# Substitutions in an antibody Fv modelled against segregation and condensation protein B

Target, segregation and condensation protein B from Campylobacterales (possibly a single domain): MNDEEINIMVLLLAISKMENNETLKDVMFQLENAGAFSLKESKKLIKELKNNKLIIDDKLSFSGIQKAKEAEKFFKI

Starting Fv: VH: EVKLVESGPELKKPGETVKISCKASGFNQYIDAINWVKQAPGKGLKWMGWIRVSKSGTTYADDFKGRFAFSLETSASTAYLQINNLKNEDTATYFCARLDVITAAFDYWGQGTTLTVSS VL: DIVMTQAPATLSVTPGDRVSLSCRASQSIRKYLYWYQQKSHESPRLLLKYAKIPASGIPSRFSGSGSGSDFTLTINSVEPEDVGMYYCQNNNRGQITFGGGTKLEIK

Predicted complex (target, then binder):
Amino acid sequence: MNDEEINIMVLLLAISKMENNETLKDVMFQLENAGAFSLKESKKLIKELKNNKLIIDDKLSFSGIQKAKEAEKFFKI
Amino acid sequence: EVKLVESGPELKKPGETVKISCKASGFNQYIDAINWVKQAPGKGLKWMGWIRVSKSGTTYADDFKGRFAFSLETSASTAYLQINNLKNEDTATYFCARLDVITAAFDYWGQGTTLTVSS
Amino acid sequence: DIVMTQAPATLSVTPGDRVSLSCRASQSIRKYLYWYQQKSHESPRLLLKYAKIPASGIPSRFSGSGSGSDFTLTINSVEPEDVGMYYCQNNNRGQITFGGGTKLEIK
Repeated sequence: MNDEEINIMVLLLAISKMENNETLKDVMFQLENAGAFSLKESKKLIKELKNNKLIIDDKLSFSGIQKAKEAEKFFKI
Repeated sequence: EVKLVESGPELKKPGETVKISCKASGFNQYIDAINWVKQAPGKGLKWMGWIRVSKSGTTYADDFKGRFAFSLETSASTAYLQINNLKNEDTATYFCARLDVITAAFDYWGQGTTLTVSS
Repeated sequence: DIVMTQAPATLSVTPGDRVSLSCRASQSIRKYLYWYQQKSHESPRLLLKYAKIPASGIPSRFSGSGSGSDFTLTINSVEPEDVGMYYCQNNNRGQITFGGGTKLEIK
């Protein structure tokens, strides 16, 4: 599995754990602060997730939620 | 369910080398970073840096670029801190701590390894 | 880099007191501030993440406030087991900084 595939799974999982007072921007800043990947990489991946209908109106779609669950299973968390 | 267990206390002389281990059961190689934190006797916490398997990366704080090396043995779920050419000021407790990139907090800590460097 | 300044250095209180511990960042860190408790001869324990959100198992007497550069940890009614050091910590672009700590002691 390549780095982009891992980063997509990390991003989906992080979005799935968003609290009510958080935004996608908050998630992207958190991931950069934690050293996962840059804000620039997050913006690229968000665009891809929107294009693939995994994010709609800045929230996970049903298929986005399913992919986040797959990521959770893959990371064994 | 993450648990970090560090190796036992070390007594060393200046100029020697020490290798401290941190066995991390429940460690996820894709999302977890092992951080090292120094606490000199009676002093506060000082971040030394981190190591991750994903992206094969290390980061060292400025004060720890040199004699300090982090490594991982993923098959044994174990992180290592090696300190070369030991100095008296290396006397401290060394903690390993887990930061996963999703929560971004140090939610699991090892028990600490006490290192004493004296002549 | 970001400097984290904690005040006071030592806080001597009576059980039941409401106390506040200050943490100031040299520049804005938004909400990305974490609080830790360290009892004598123990490892640090995560108290609060994102300045305000308790970690699992943290008693409700611990609360946090602040955003930007000024943060406060409040212990609503101090208990004897709260004796120890309290550290704030920032995580900024993979660089991590701890404050100097506040020692909480009981009279």

The site comprised a largely hydrophobic helical patch (target I6, V10, L13, A14, F74 and F75), a more polar helical stretch from D26 to A34, and nearby loop residues. The heavy chain faced the hydrophobic patch and A34 to A36, while the light chain faced E22 and D26 to N33.

All structures and binding outcomes here were computed, not measured. Numbering is sequential along each chain. Antibody residues are marked heavy or light, and their contact partners are target residues. Each mutant was built on and compared with the reference, the best design up to that point.

## Heavy A104→L

Heavy A104, in CDR-H3, rested against target A34. With leucine there, the mutant underperformed the starting design in silico. The leucine met Q30 instead and the Fv moved, gaining some contacts but separating heavy I102 from A14 and light Y50 from Q30. The larger side chain probably did not fit the original arrangement.

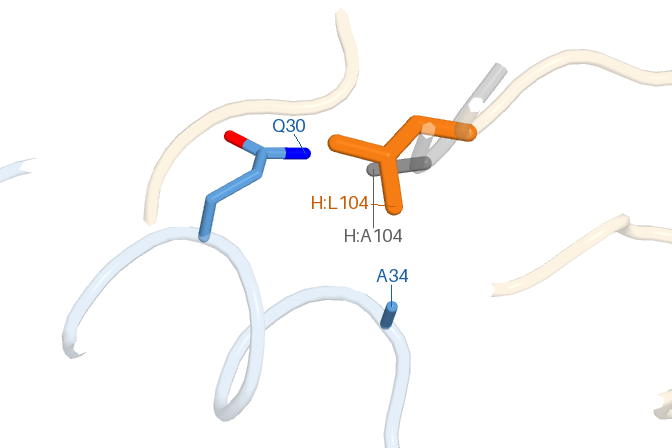
Heavy A104→L near target Q30 and A34, with the old side chain gray, the new one orange and target residues blue. Each close-up shows one of several predicted models, with close polar atoms joined by dashes; some don't hold up in repeat predictions, and the text doesn't count them.

## Heavy Y30→D and light R93→A

Heavy Y30, in CDR-H1, lay against I6, F74 and F75. Light R93, in CDR-L3, formed a salt bridge with E32 and a backbone hydrogen bond to N33. The double mutant underperformed in silico. The aspartate only grazed M1, the alanine only grazed E32 and N33, and heavy N28 lost its hydrogen bond to the F75 backbone. Either substitution could have been responsible.

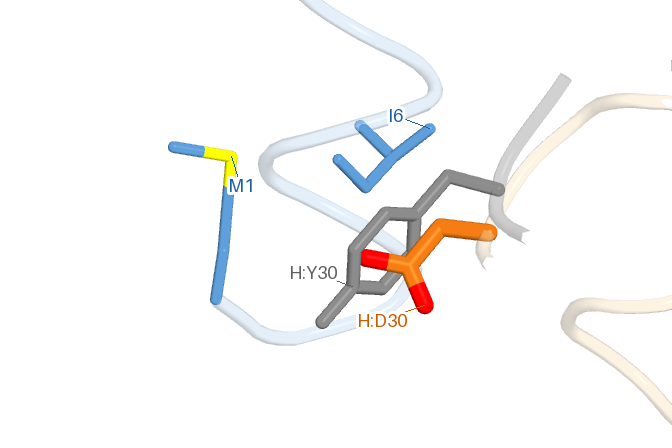
Heavy Y30→D near target M1 and I6, with the old binder overlaid on the new pose.

## Heavy Y30→R and light R93→W

Here arginine replaced the ring beside I6, F74 and F75, and tryptophan replaced the partner of E32. In silico, this pair underperformed the reference. The complex could not be modelled reliably, so its contacts offered no explanation.

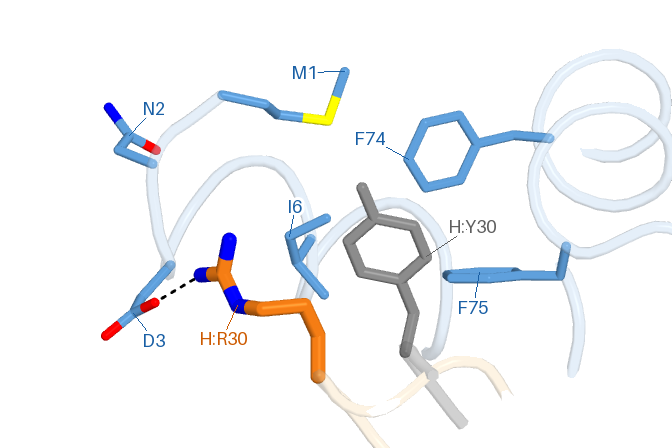
Heavy Y30→R with target M1, N2, D3, I6, F74 and F75.

## Heavy A104→Y and light G94→Y

Heavy A104 touched A34, and light G94 shared a backbone hydrogen bond with N33. Tyrosine at both positions underperformed in silico. Heavy Y104 reached Q30, L31 and A34, but light Y94 lost the bond to N33. The Fv settled differently, forming new hydrogen bonds to Q30 and N33 while CDR-H1 gave up contacts with F74 and F75. Crowding by either ring was a plausible cause.

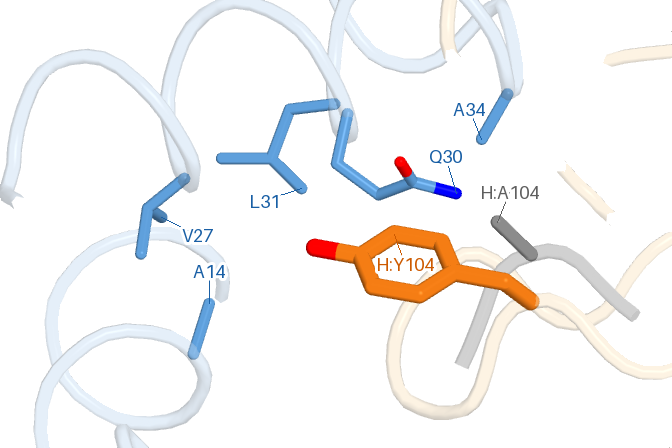
Heavy A104→Y with target A14, V27, Q30, L31 and A34.

## Heavy Y30→N, I31→L and R52→I, and light Y50→I

In the reference, heavy Y30 covered I6, F74 and F75, and heavy I31 met F75 and I77. Heavy R52 hydrogen-bonded to the G35 backbone, and light Y50 to Q30. The mutant matched the reference in silico. Heavy N30 made only faint contact, heavy L31 met V10 and F75, and the isoleucines kept nonpolar contact with G35 and Q30. Gains and losses may have cancelled.

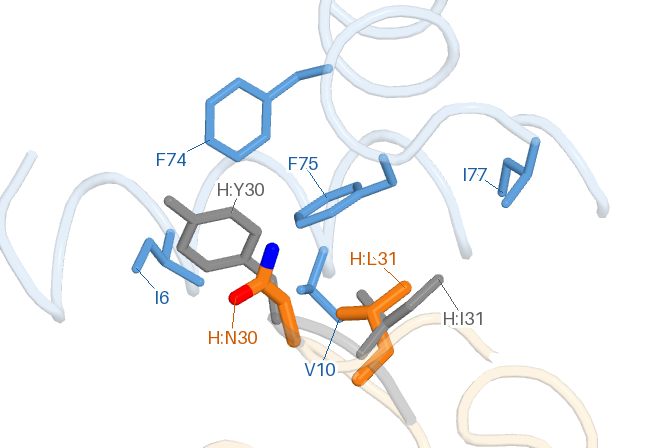
Heavy I31→L and Y30→N with target I6, V10, F74, F75 and I77.

## Heavy Y30→F and L99→F, and light Y50→I and G94→A

Heavy Y30 sat on the hydrophobic patch and heavy L99 on A34, while light Y50 and G94 hydrogen-bonded to Q30 and N33, respectively. Performance in silico was essentially unchanged. Both phenylalanines kept their predecessors' contacts, suggesting that heavy Y30 did not need its hydroxyl. The new light-chain residues made only marginal contact, and light R93 lost its bonds to E32 and N33, without an evident net cost.

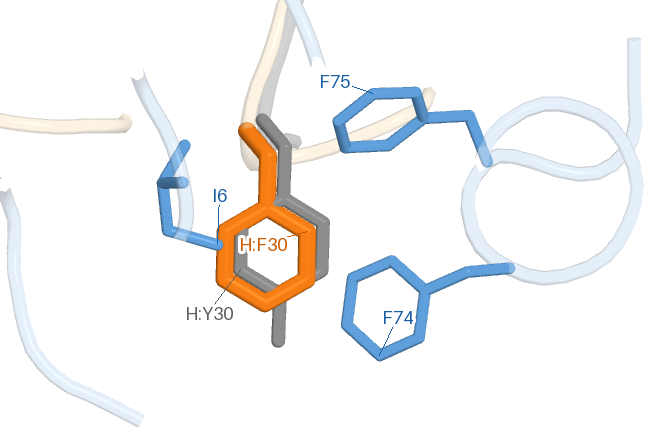
Heavy Y30→F with target I6, F74 and F75.

## Light R93→L

This substitution changed only the arginine that paired with E32 and bonded through its backbone to N33. It underperformed in silico. Leucine lost both interactions and merely brushed N33. A branched, nonpolar side chain was probably a poor partner for the acidic E32.

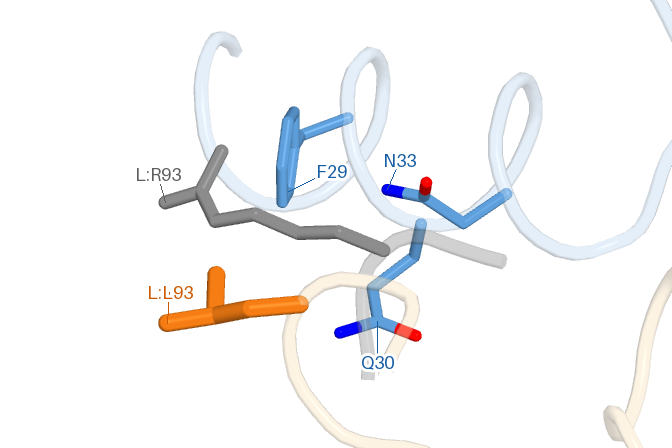
Light R93→L near target F29, Q30 and N33, with the old binder overlaid on the new pose.

## Heavy I31→L

Heavy I31, in CDR-H1, contacted F75 and I77. The leucine mutant outperformed the starting design in silico and became the reference. Its partners were the same, so the contacts did not explain the gain. Moving the branch point away from the backbone may have eased the fit against this nonpolar surface.

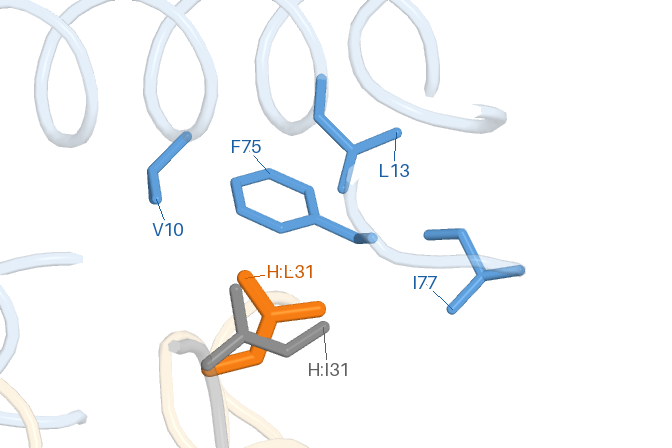
Heavy I31→L with target V10, L13, F75 and I77.

## Heavy K55→M

Heavy K55, in CDR-H2, hydrogen-bonded to N7. Methionine performed on par with the reference in silico and was not kept. It lay against A36, and heavy S56 gained a hydrogen bond to the G35 backbone, possibly offsetting the lost bond.

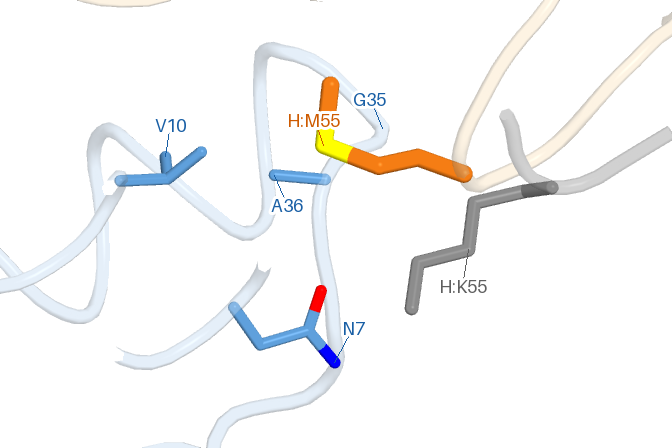
Heavy K55→M with target N7, V10, G35 and A36.

## Heavy Y30→N, and light I53→F, N92→R and R93→Q

Heavy Y30 contacted I6, F74 and F75. Light I53 touched E19, light N92 skimmed N33, and light R93 engaged E32 and N33. The mutant underperformed by a wide margin in silico. Heavy N30 retained only I6, light Q93 lost E32, and all the new light-chain residues made weak contact at most. Heavy N28 also lost its bond to F75. Weakening both ends of the interface probably contributed, although no substitution was isolated.

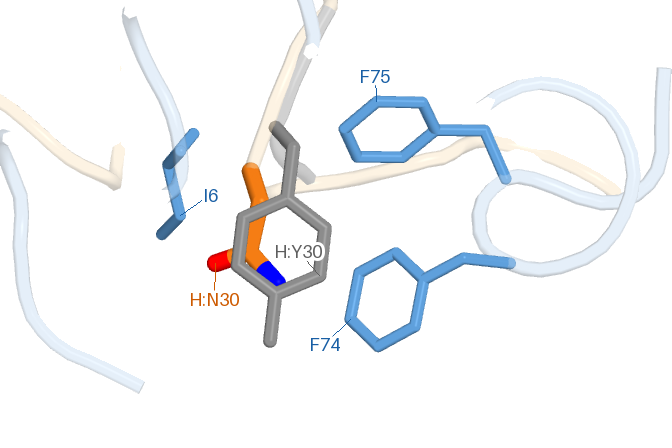
Heavy Y30→N with target I6, F74 and F75.

## Heavy I102→L and F106→L

In CDR-H3, heavy I102 lay against L13, A14 and K17, whereas heavy F106 had no persistent target contact. Together the leucines outperformed the reference in silico, and both were carried forward. Heavy L102 kept the same partners and added a backbone hydrogen bond to Q30, although heavy L31 lost I77. Heavy L106 stayed off the target. The gain could have reflected a better fit at 102, an indirect effect of 106 on the loop, or both.

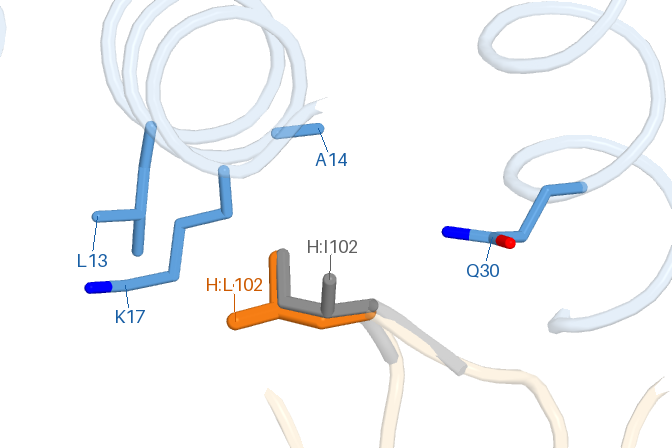
Heavy I102→L with target L13, A14, K17 and Q30.

## Light K31→T and A55→E

Light K31, in CDR-L1, formed a salt bridge with E22, and light A55 made no lasting target contact. The mutant was comparable to the reference in silico. Neither new residue engaged the target, suggesting that this salt bridge contributed little.

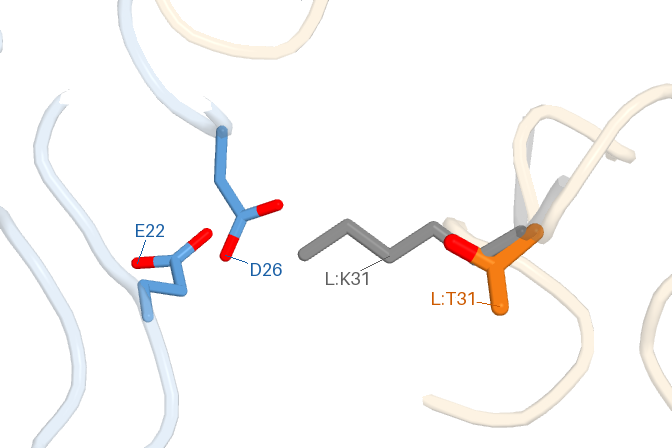
Light K31→T with target E22 and D26.

## Light N91→E

Light N91, in CDR-L3, rested on N33 and hydrogen-bonded to its backbone. Glutamate severely underperformed in silico, despite a few contacts gained elsewhere. It bonded to N33 only through its own backbone and no longer nestled against that residue. Unlike an amide, a carboxylate cannot donate a hydrogen bond, and its charge was probably unfavorable so close to the target backbone and E32.

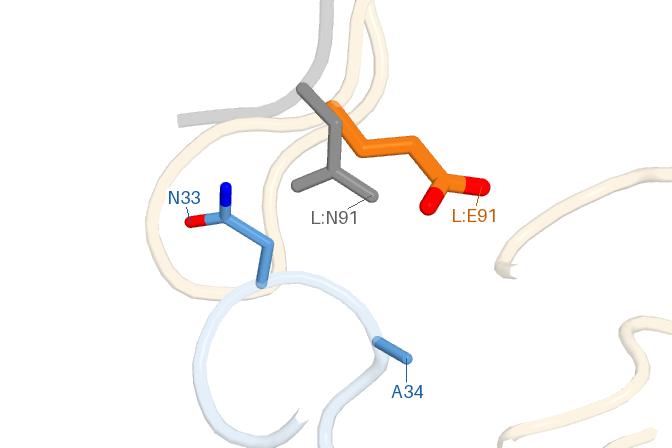
Light N91→E with target N33 and A34.

## Light R93→K

Lysine replaced the arginine engaged with E32 and N33. In silico the mutant was level with the reference, which was retained. The salt bridge disappeared, but lysine still lay along E32 and kept the backbone bond to N33. Given the leucine result, a long, flexible, basic side chain seemed to matter more than the salt bridge itself.

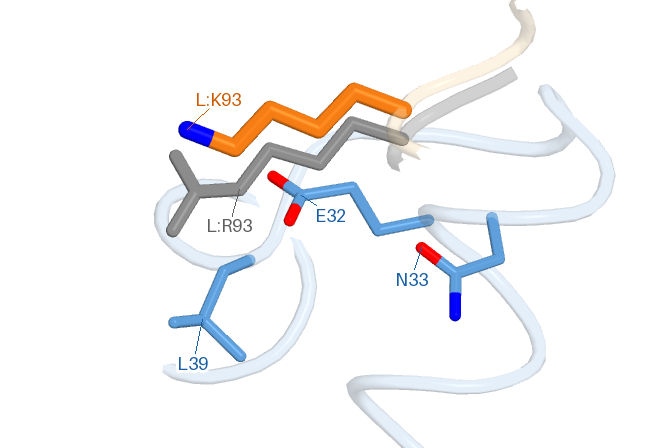
Light R93→K with target E32, N33 and L39.

## Light Y32→H

Light Y32, in CDR-L1, contacted F29 in this reference. Histidine made no appreciable difference in silico. It preserved that contact, and light R30 gained a salt bridge with D26. A smaller ring apparently sufficed.

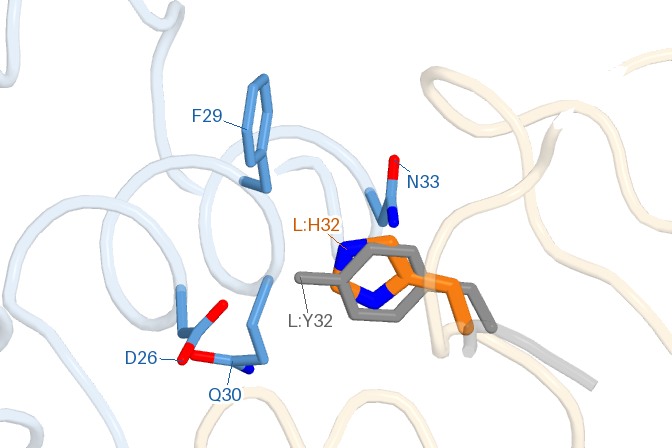
Light Y32→H with target D26, F29, Q30 and N33.

## Heavy A33→L, V53→P and G57→E, and light R93→K

None of the original heavy-chain residues touched the target consistently, while light R93 engaged E32 and N33. This mutant outperformed the reference in silico and replaced it, carrying all four substitutions forward. Heavy L33 reached G35, and heavy R52 exchanged its hydrogen bond to the A34 backbone for bonds to G35 and A36. Heavy P53 and E57 stayed clear of the target, and light K93 kept the bond to N33. Because lysine alone had been neutral, the gain probably involved the heavy-chain substitutions, whose effects could not be separated.

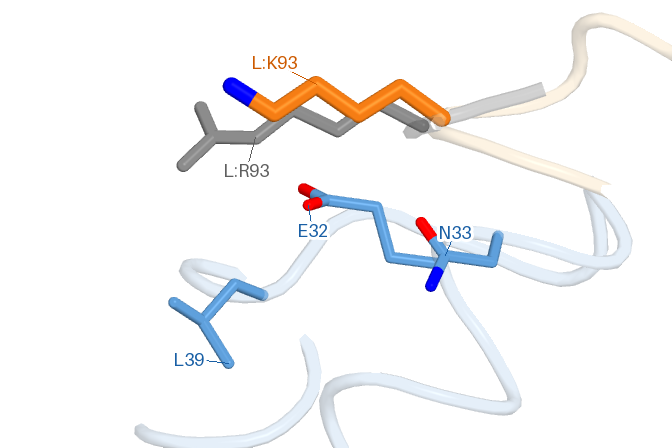
Light R93→K with target E32, N33 and L39.

## Heavy K55→T and light Y32→F

Heavy K55 now formed a salt bridge with D3, and light Y32 touched Q30 and hydrogen-bonded to E22. The mutant held even with the reference in silico and was not adopted. Threonine left the target, while phenylalanine lay against F29 and Q30. Neither polar interaction appeared essential.

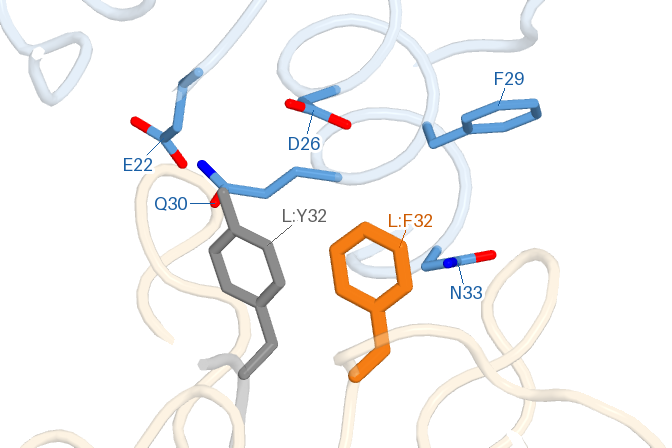
Light Y32→F with target E22, D26, F29, Q30 and N33.

## Heavy A104→G

The methyl group of heavy A104 sat against A34. Glycine outperformed the reference in silico and was retained. It barely reached Q30 and A34, but heavy V101 gained a backbone hydrogen bond to Q30, heavy L102 regained K17, and heavy L31 met V10. Removing the side chain probably let CDR-H3 settle closer, consistent with the poorer results of mutants carrying leucine or tyrosine here.

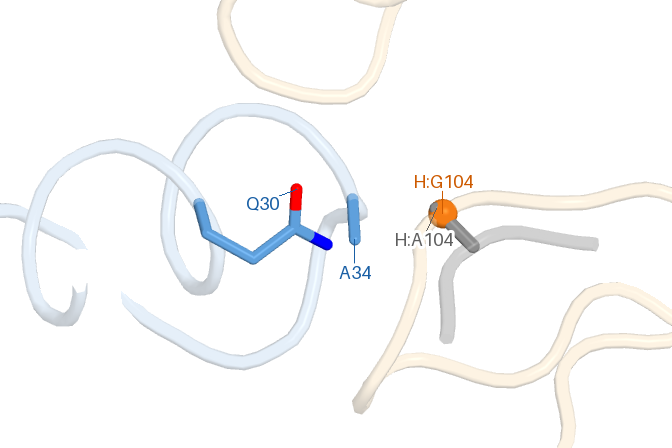
Heavy A104→G with target Q30 and A34.

## Final design

The heavy A104→G mutant was the best overall. It also carried heavy I31→L, A33→L, V53→P, G57→E, I102→L and F106→L, and light R93→K. It far outperformed the starting design in silico, and its interface was predicted with confidence.

Final Fv: VH: EVKLVESGPELKKPGETVKISCKASGFNQYLDLINWVKQAPGKGLKWMGWIRPSKSETTYADDFKGRFAFSLETSASTAYLQINNLKNEDTATYFCARLDVLTGALDYWGQGTTLTVSS VL: DIVMTQAPATLSVTPGDRVSLSCRASQSIRKYLYWYQQKSHESPRLLLKYAKIPASGIPSRFSGSGSGSDFTLTINSVEPEDVGMYYCQNNNKGQITFGGGTKLEIK

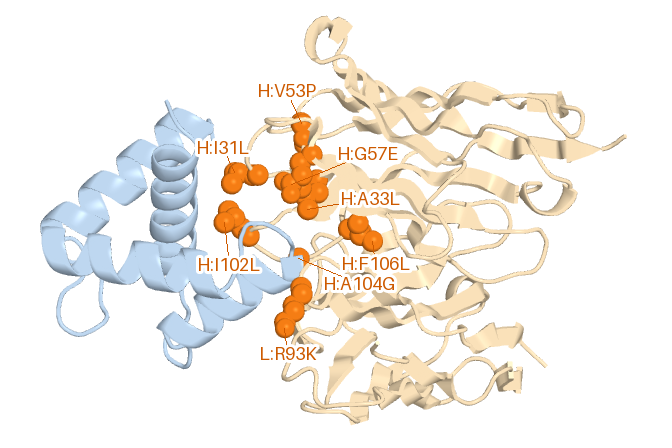
The final complex, with the target pale blue, the binder pale orange and side chains that differ from the start as orange spheres.

## What the predictions favored

On the hydrophobic patch, the predictions favored leucine at heavy 31, against V10, F75 and I77, and leucine at heavy 102 (tested together with F106→L), against L13, A14 and K17. An aromatic ring at heavy 30 best preserved contact with I6, F74 and F75. Glycine was preferred at heavy 104, apparently allowing the CDR-H3 backbone to bond to Q30. Heavy L33 and R52 engaged the loop at G35 and A36, although R52 was replaced in one neutral mutant.

Around E32 and N33, the predictions favored a neutral amide at light 91, arginine or lysine at light 93, and a small residue at light 94. Light 32 accepted several rings beside F29, and the charges at light 31 and heavy 55 appeared dispensable.

The choices to avoid, on these predictions, were bulk at heavy 104, leucine at light 93 and especially glutamate at light 91. Charged residues at heavy 30 were also suspect, but were tested only alongside substitutions at light 93.